User: The target is a DUF2188 domain-containing protein from an unclassified Mesorhizobium.

Target sequence: MQRMAYVVMPDGSAWKVKCNGVDYPNYATQDEAVGAAVHAAFEAGKLGYDALVLVQDSEGRVQVEWSYGQKPKDLGADWRRRHAG

Starting nanobody, numbered sequentially along the chain: DVQLVESGGGLVQPGGSLRLSCAYSGSISSIFYMDWYRQAPGKERELVAGIFSGLGGYADSTNYADSVKGRFTISRDSAKNTVYLQMNSLKPEDTAVYYCNALARVRGRVRQYWGQGTQVTVSS

A model of the two together, with the target as the first chain:
């Protein structure tokens, strides 16, 4: 399994995305960096990689924000719980 | 909270057209992408089309499954909080429940959201 991890992190007063040792800098906001990372991870996932987007917070903690290929969990059809509490 | 509501499904003859809509509502800070998936009876859900938001002044980016390229068009109207899937030259193989999916930041957290689905049936 080949993994591509896109890590969004602070870079001075801006944000950057790091993947496989390469920095993609100069995002003005975290969400601009996240958007770029998600787009890149999606393209990598289409090519067969196990693609993830991670975000490093101000305390250095890293959390998974998105992964390629997440399957839907609550599909409607006739199978919704028929007896909800 | 966040809701995605699909509409526009129905029964149509082969070669016909439908336009699906996915309206979203809720306290959304950012939308990173919106996709259409479909699931036919007895099959796994598959990605049909997607649109990535062009944040930071960049243009939106679209993508399509090979089976629908040239026939389906995804588009977004951010003023109406709606994503559309224009489906032309419909085939019986397009029969499925179509689901809207979004990746969005809501109350500081990035999550995926799914609609309940809309049925598309292509039959003589």
């Amino acid at each position: 399994m080949q993994r591509m991890a896109y890590v969004v992190m602070p870079d001075g007063s801006a944000w950057k995305v790091k993947c496989n040792g390469v920095d993609y800098p100069n995002y003005a906001t975290q969400d601009e960096a996240v958007g770029a990372a998600v787009h890149a991870a999606f393209e990598a996932g289409k090519l067969g990689y196990d693609a993830l987007v991670l975000v490093q917070d101000s305390e250095g903690r890293v959390q998974v924000e998105w992964s390629y290929g997440q399957k839907p969990k609550d599909l409607g059809a006739d199978w919704r719980r028929r007896h909800a509490g | 909270d966040v809701q995605l509501v699909e509409s526009g499904g129905g029964l149509v003859q082969p070669g016909g057209s439908l336009r699906l809509s996915c309206a979203y509502s809720g306290s959304i800070s950012s939308i990173f992408y919106m996709d259409w998936y479909r699931q036919a009876p007895g099959k796994e859900r598959e990605l049909v089309a997607g649109i990535f938001s062009g944040l930071g002044g960049y243009a939106d980016s679209t993508n399509y499954a090979d089976s629908v390229k040239g026939r389906f068009t995804i588009s977004r109207d951010s003023a109406k909080n709606t994503v559309y899937l224009q489906m032309n030259s419909l085939k019986p193989e397009d029969t499925a429940v179509y689901y809207c999916n979004a990746l969005a930041r809501v109350r500081g957290r990035v999550r995926q959201y799914w609609g309940q689905g809309t049925q598309v049936t292509v039959s003589s």

All structures and changes in binding here are predictions from a computational model, not measurements.

The first step is G56->E in the binder's CDR2. How does it fare?

Advisor: G56->E is predicted to be deleterious. The glycine only grazes target E32, and the mutant cannot be placed reliably, so its contacts are unknown. Repulsion between neighboring glutamates is a plausible cause. The starting design remains the baseline.

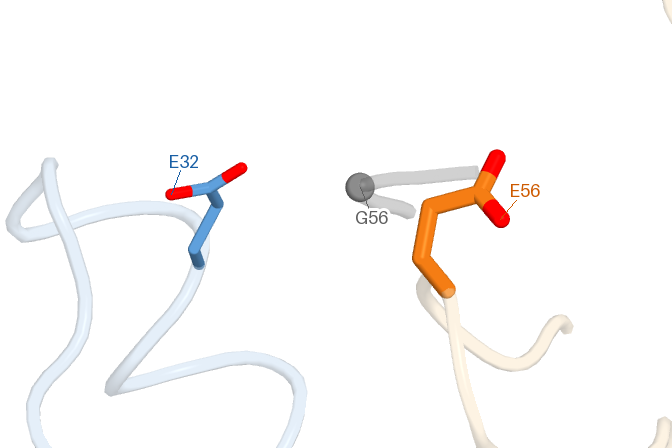
Binder G56->E beside target E32, with the old side chain in gray, the new one in orange and target residues in blue. Dashes in these pictures mark polar contacts in a single prediction; the discussion ignores those that don't recur across predictions.

User: What about L55->S, next door?

Advisor: L55->S is predicted to be neutral. Leucine rests against target D31 and E32, whereas serine finds no lasting partner. The binder shifts, and its framework R45 picks up target K71, which may offset the loss. The baseline keeps leucine.

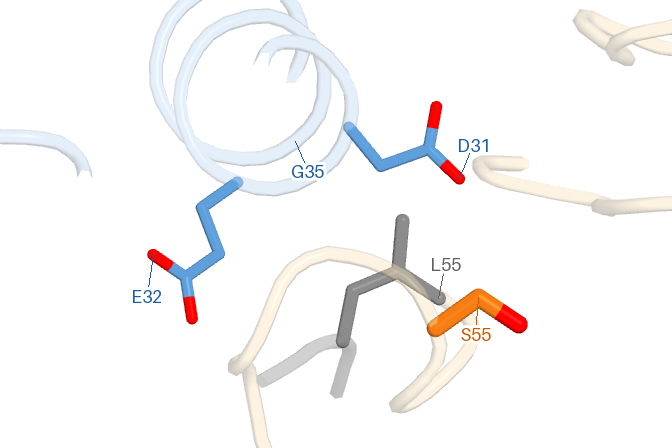
Binder L55->S with target D31, E32 and G35.

User: In CDR1, what does F32->W do?

Advisor: F32->W scores below the baseline. Phenylalanine lies along a target helix at D31, V34 and G35, where glycine's lack of a side chain probably leaves room for a flat ring. No dependable binding mode emerges with tryptophan, whose larger rings may not fit that space.

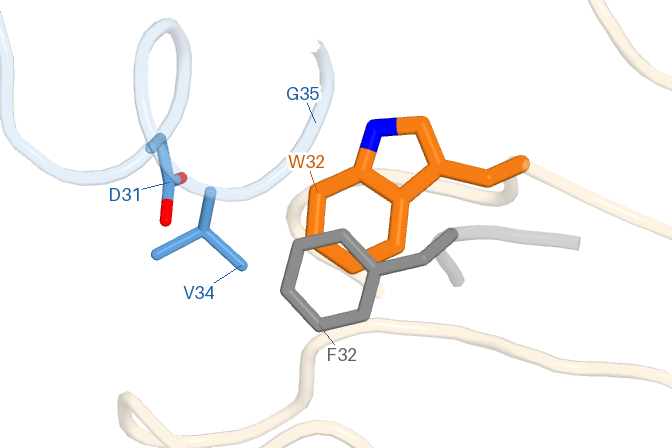
Binder F32->W with target D31, V34 and G35.

User: And F32->M at the same position?

Advisor: F32->M is predicted to destabilize the complex strongly. The ring that covers target D31, V34 and G35 is gone, and the mutant's placement is uncertain. Since methionine is also nonpolar, the result suggests that shape and rigidity matter here as well as hydrophobicity.

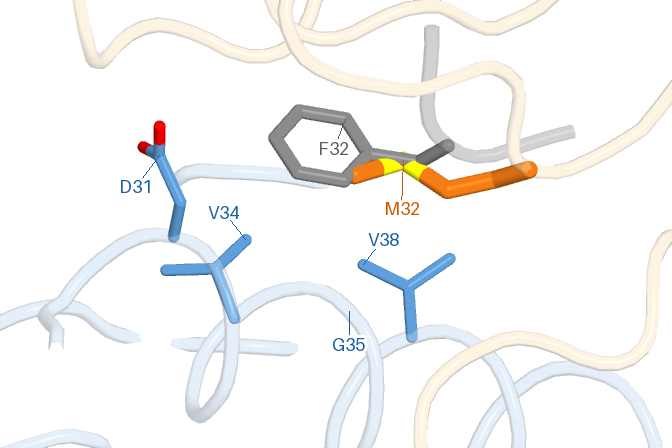
Binder F32->M with target D31, V34, G35 and V38.

User: How does F32->R compare with the baseline?

Advisor: F32->R scores below it. Arginine could in principle pair with target D31, but there is no trustworthy structure to show such a pairing. Its charged tip may be a poor substitute for a ring over target V34 and G35. The binder keeps F32.

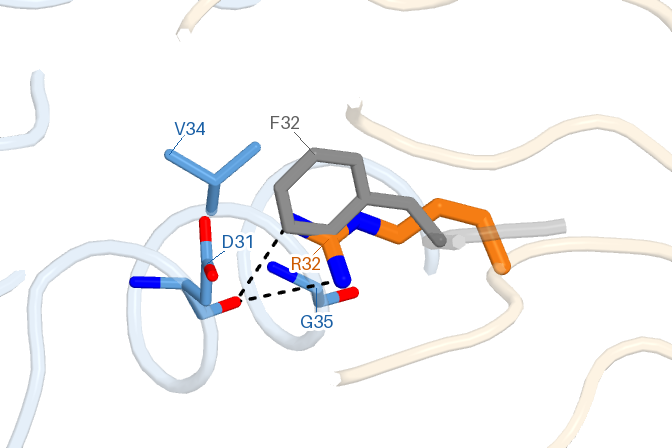
Binder F32->R with target D31, V34 and G35.

User: What happens with G50->T in CDR2?

Advisor: G50->T is predicted to be beneficial and becomes part of the baseline. Glycine has no stable contact, while threonine just reaches target F42. The binder also repositions: its Y58 meets target H39, its R45 leaves target P72, and its F52 leaves target V38. Threonine may fill a small gap or stiffen the backbone, though such a light contact does not explain the gain by itself.

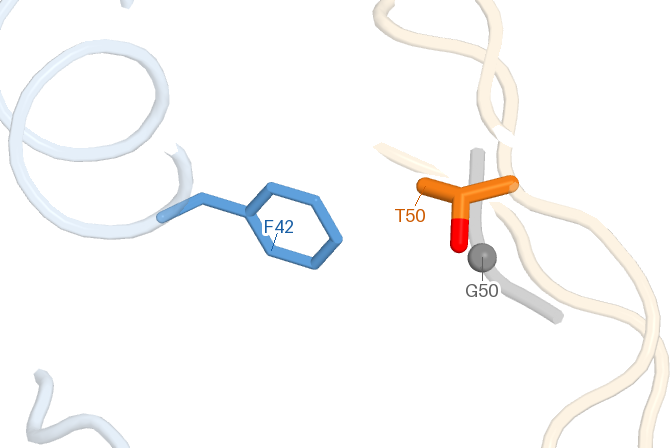
Binder G50->T beside target F42.

User: The next step is V110->I in CDR3. What is the result?

Advisor: V110->I is predicted to stabilize the complex, and it is carried forward with T50. Valine contacts target E65, on a strand. Isoleucine keeps that contact and also reaches target V34, on a helix, so its extra carbon probably improves the nonpolar fit between them. As the binder shifts, its W114 settles against target P72 and its Y58 loses target H39.

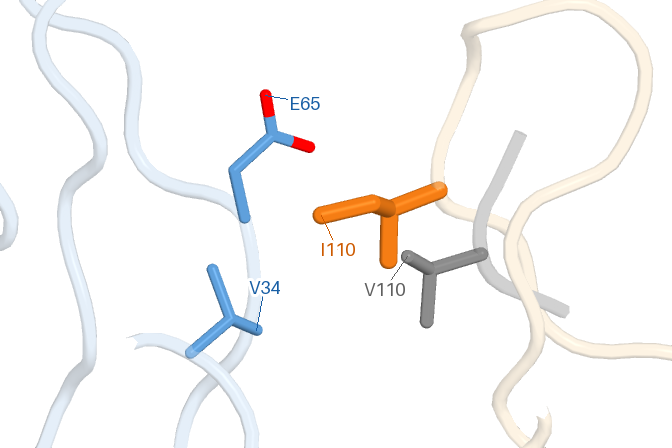
Binder V110->I with target V34 and E65.

User: Staying in CDR3, what about R105->Y?

Advisor: R105->Y scores far below the baseline. Arginine lies against target D31, forms a salt bridge with it and hydrogen-bonds to target Q30. The tyrosine mutant has no reliable docked arrangement. A neutral ring cannot supply the salt bridge, which likely accounts for much of the loss, and R105 stays.

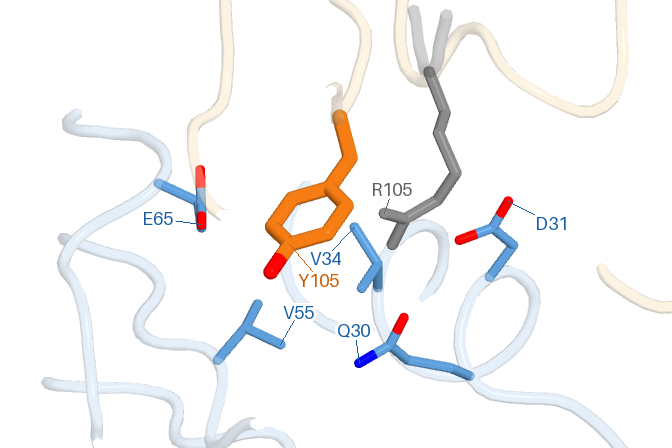
Binder R105->Y, laid onto the earlier design's pose, with target Q30, D31, V34, V55 and E65.

User: Back in CDR1, how does F32->A do?

Advisor: F32->A is predicted to be strongly deleterious. In this baseline the ring contacts target D31 and V34. Where the alanine mutant sits is unclear, but a methyl group would presumably leave much of that surface uncovered. Together with the other replacements, this points to a preference for phenylalanine's particular size and shape.

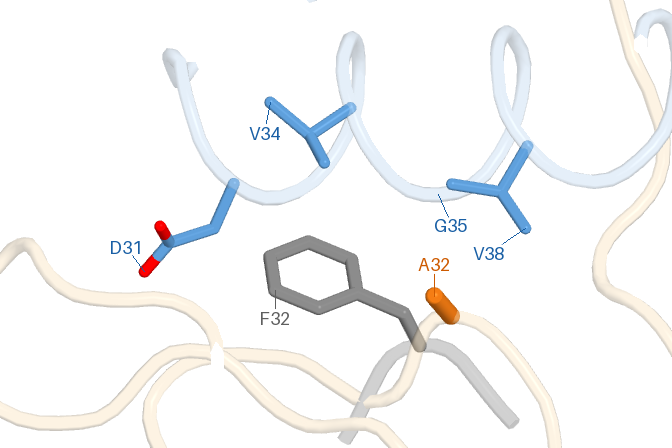
Binder F32->A with target D31, V34, G35 and V38.

User: What does L55->G do in CDR2?

Advisor: L55->G is predicted to destabilize the complex greatly. Leucine now leans on target E32, and glycine makes no persistent contact. Lost contact alone is an incomplete explanation, because serine also loses it and is neutral on the earlier baseline. Glycine may make the loop too flexible, or the position may matter more in the current design.

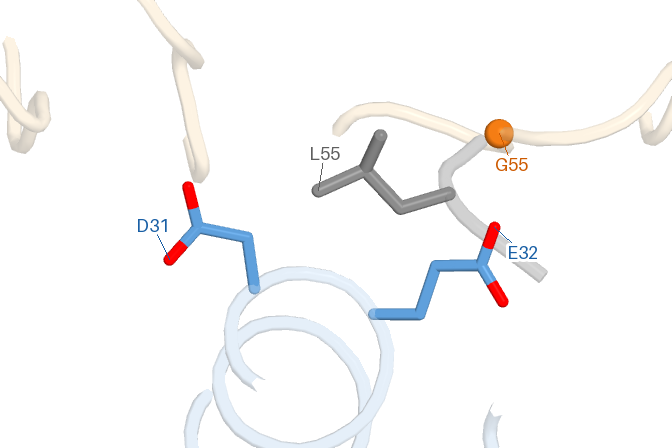
Binder L55->G with target D31 and E32.

User: How about L103->I in CDR3?

Advisor: L103->I scores far below the baseline. Leucine nestles against target V38 and W66, while isoleucine loses V38 and only brushes W66. The binder moves, bringing its T50, F52 and Y58 against target F42, V38 and A36, respectively, but these gains do not compensate. Isoleucine branches closer to the backbone, which probably gives it the wrong shape for this hydrophobic patch despite its equal size.

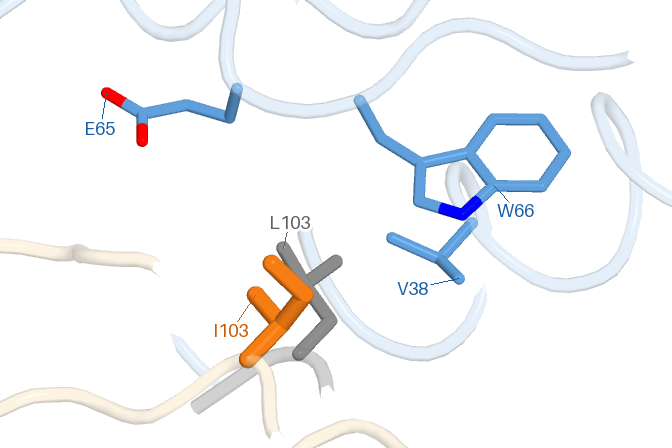
Binder L103->I with target V38, E65 and W66.

User: What is predicted for S30->R in CDR1?

Advisor: S30->R is predicted to be deleterious. Serine both touches target D31 and hydrogen-bonds to it. Arginine still touches D31, but loses the hydrogen bond and forms no salt bridge. New contacts from binder L55 to target G35 and from binder Q112 to target L75 do not rescue it. A short, well-placed hydroxyl seems more useful here than an opposite charge, and S30 stays.

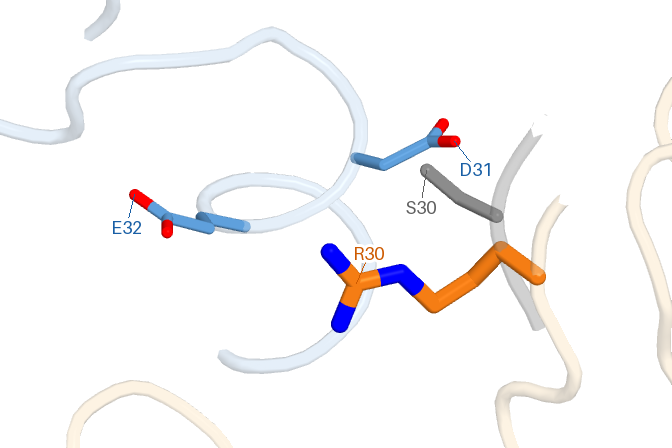
Binder S30->R with target D31 and E32.

User: And F52->D in CDR2?

Advisor: F52->D is predicted to be highly deleterious. Phenylalanine sits against the rings of target H39 and F42, and the aspartate mutant cannot be positioned with confidence. A short carboxylate offers little nonpolar surface and is costly to remove from water, so it is probably ill suited to this aromatic patch.

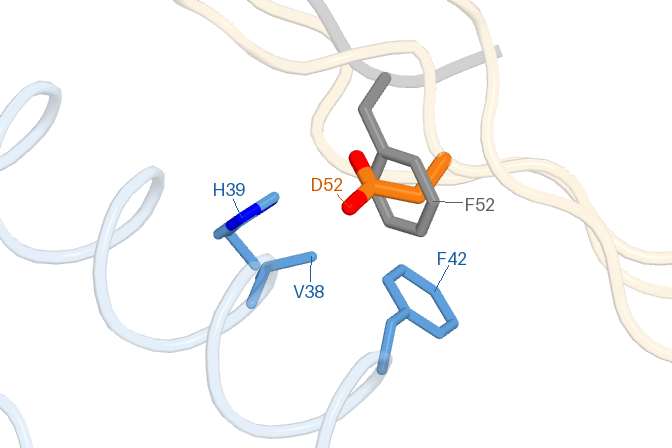
Binder F52->D with target V38, H39 and F42.

User: What comes of Y33->K in CDR1?

Advisor: Y33->K scores above the baseline and joins T50 and I110. Tyrosine contacts target V38 and W66 and hydrogen-bonds to W66. Lysine gives up that bond but still lies against both residues, presumably through its long hydrocarbon stem. Elsewhere, binder F52 regains target V38 and binder W114 gains target W79. The slimmer side chain may let the surrounding interface fit more closely.

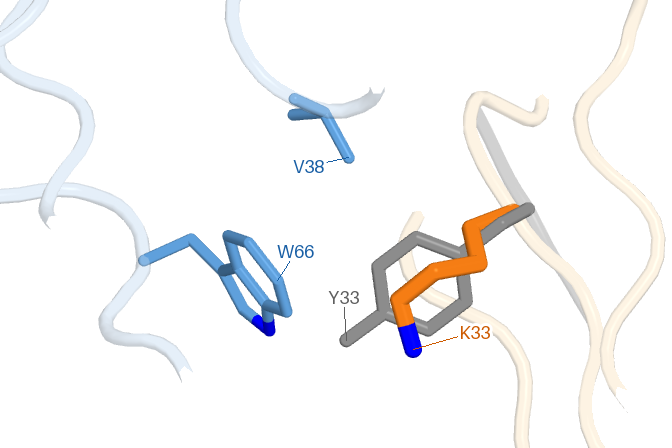
Binder Y33->K with target V38 and W66.

User: On that baseline, how does L103->F fare in CDR3?

Advisor: L103->F is predicted to destabilize the complex severely. Leucine still contacts target V38 and W66, whereas phenylalanine yields no convincing binding mode. The ring may be too bulky. With isoleucine also scoring poorly, the site appears to select for leucine's shape, and L103 is retained.

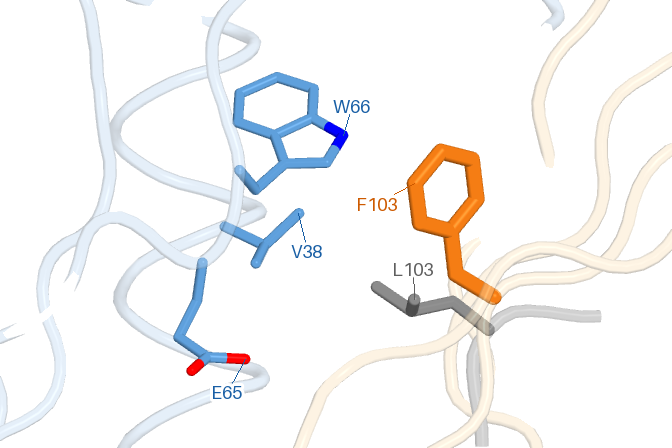
Binder L103->F with target V38, E65 and W66.

User: What about G56->S in CDR2?

Advisor: G56->S scores about level with the baseline, which keeps glycine. Both residues only skim target E32. This peripheral position seems to accept a small neutral side chain more readily than the larger, acidic glutamate.

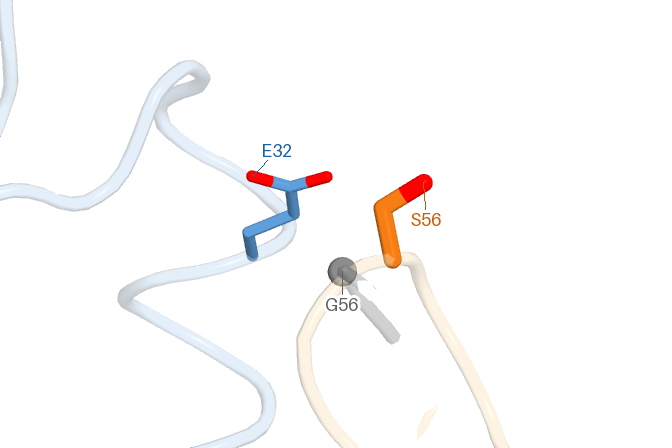
Binder G56->S beside target E32.

User: How does T50->R do in the same loop?

Advisor: T50->R scores far below the baseline, so threonine stays. By now T50 rests against target F42, and arginine does too. However, binder N63 loses target K46, and binder W114 loses target W79. The long, charged side chain may disturb the wider fit even while preserving the local contact.

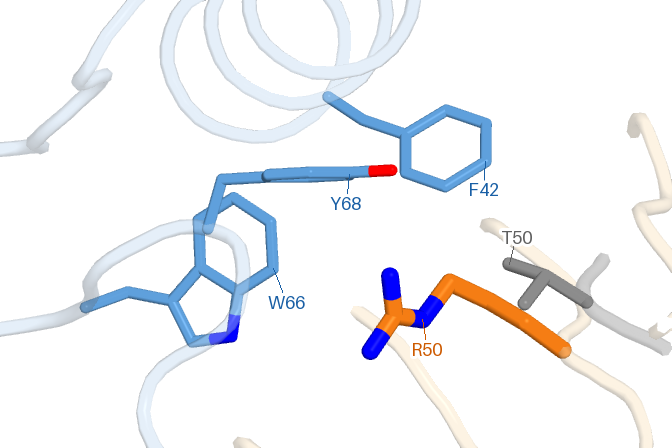
Binder T50->R with target F42, W66 and Y68.

User: Which design is best overall?

Advisor: The one carrying G50->T, V110->I and Y33->K. It scores far above the starting nanobody, and its interface is predicted with moderate confidence.

Final sequence: DVQLVESGGGLVQPGGSLRLSCAYSGSISSIFKMDWYRQAPGKERELVATIFSGLGGYADSTNYADSVKGRFTISRDSAKNTVYLQMNSLKPEDTAVYYCNALARVRGRIRQYWGQGTQVTVSS

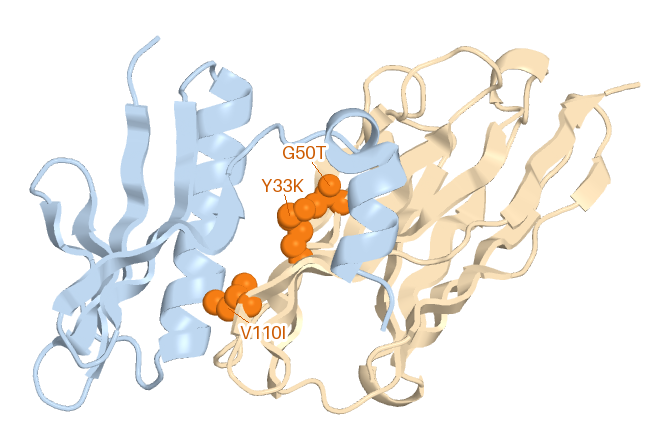
The whole final complex, with the target in pale blue, the binder in pale orange and the side chains that differ from the start as orange spheres.

User: What does this target want from a binder?

Advisor: The predictions favor polar partners near target D31 and closely fitted packing along the rest of that helix and the nearby strand. On the binder, that means a positive R105 for target Q30 and D31, and a small hydrogen-bonding S30 for D31. Phenyl rings are favored at binder position 32, over target D31 and V34, and at position 52, over target V38, H39 and F42. Leucine suits binder position 103, against target V38 and W66.

The predicted gains come from a compact threonine at binder position 50 beside target F42, an isoleucine at 110 spanning target V34 and E65, and a slender lysine at 33 along target V38 and W66. The binder's framework also takes part through R45, L47, S61, N63 and W114, though no step tests their preferences.

The predictions argue against acidic residues at binder positions 52 and 56, arginine at 30 or 50, glycine at 55 and tyrosine at 105. They also disfavor even conservative-looking replacements of binder F32 and L103, where hydrophobicity seems insufficient without a matching shape.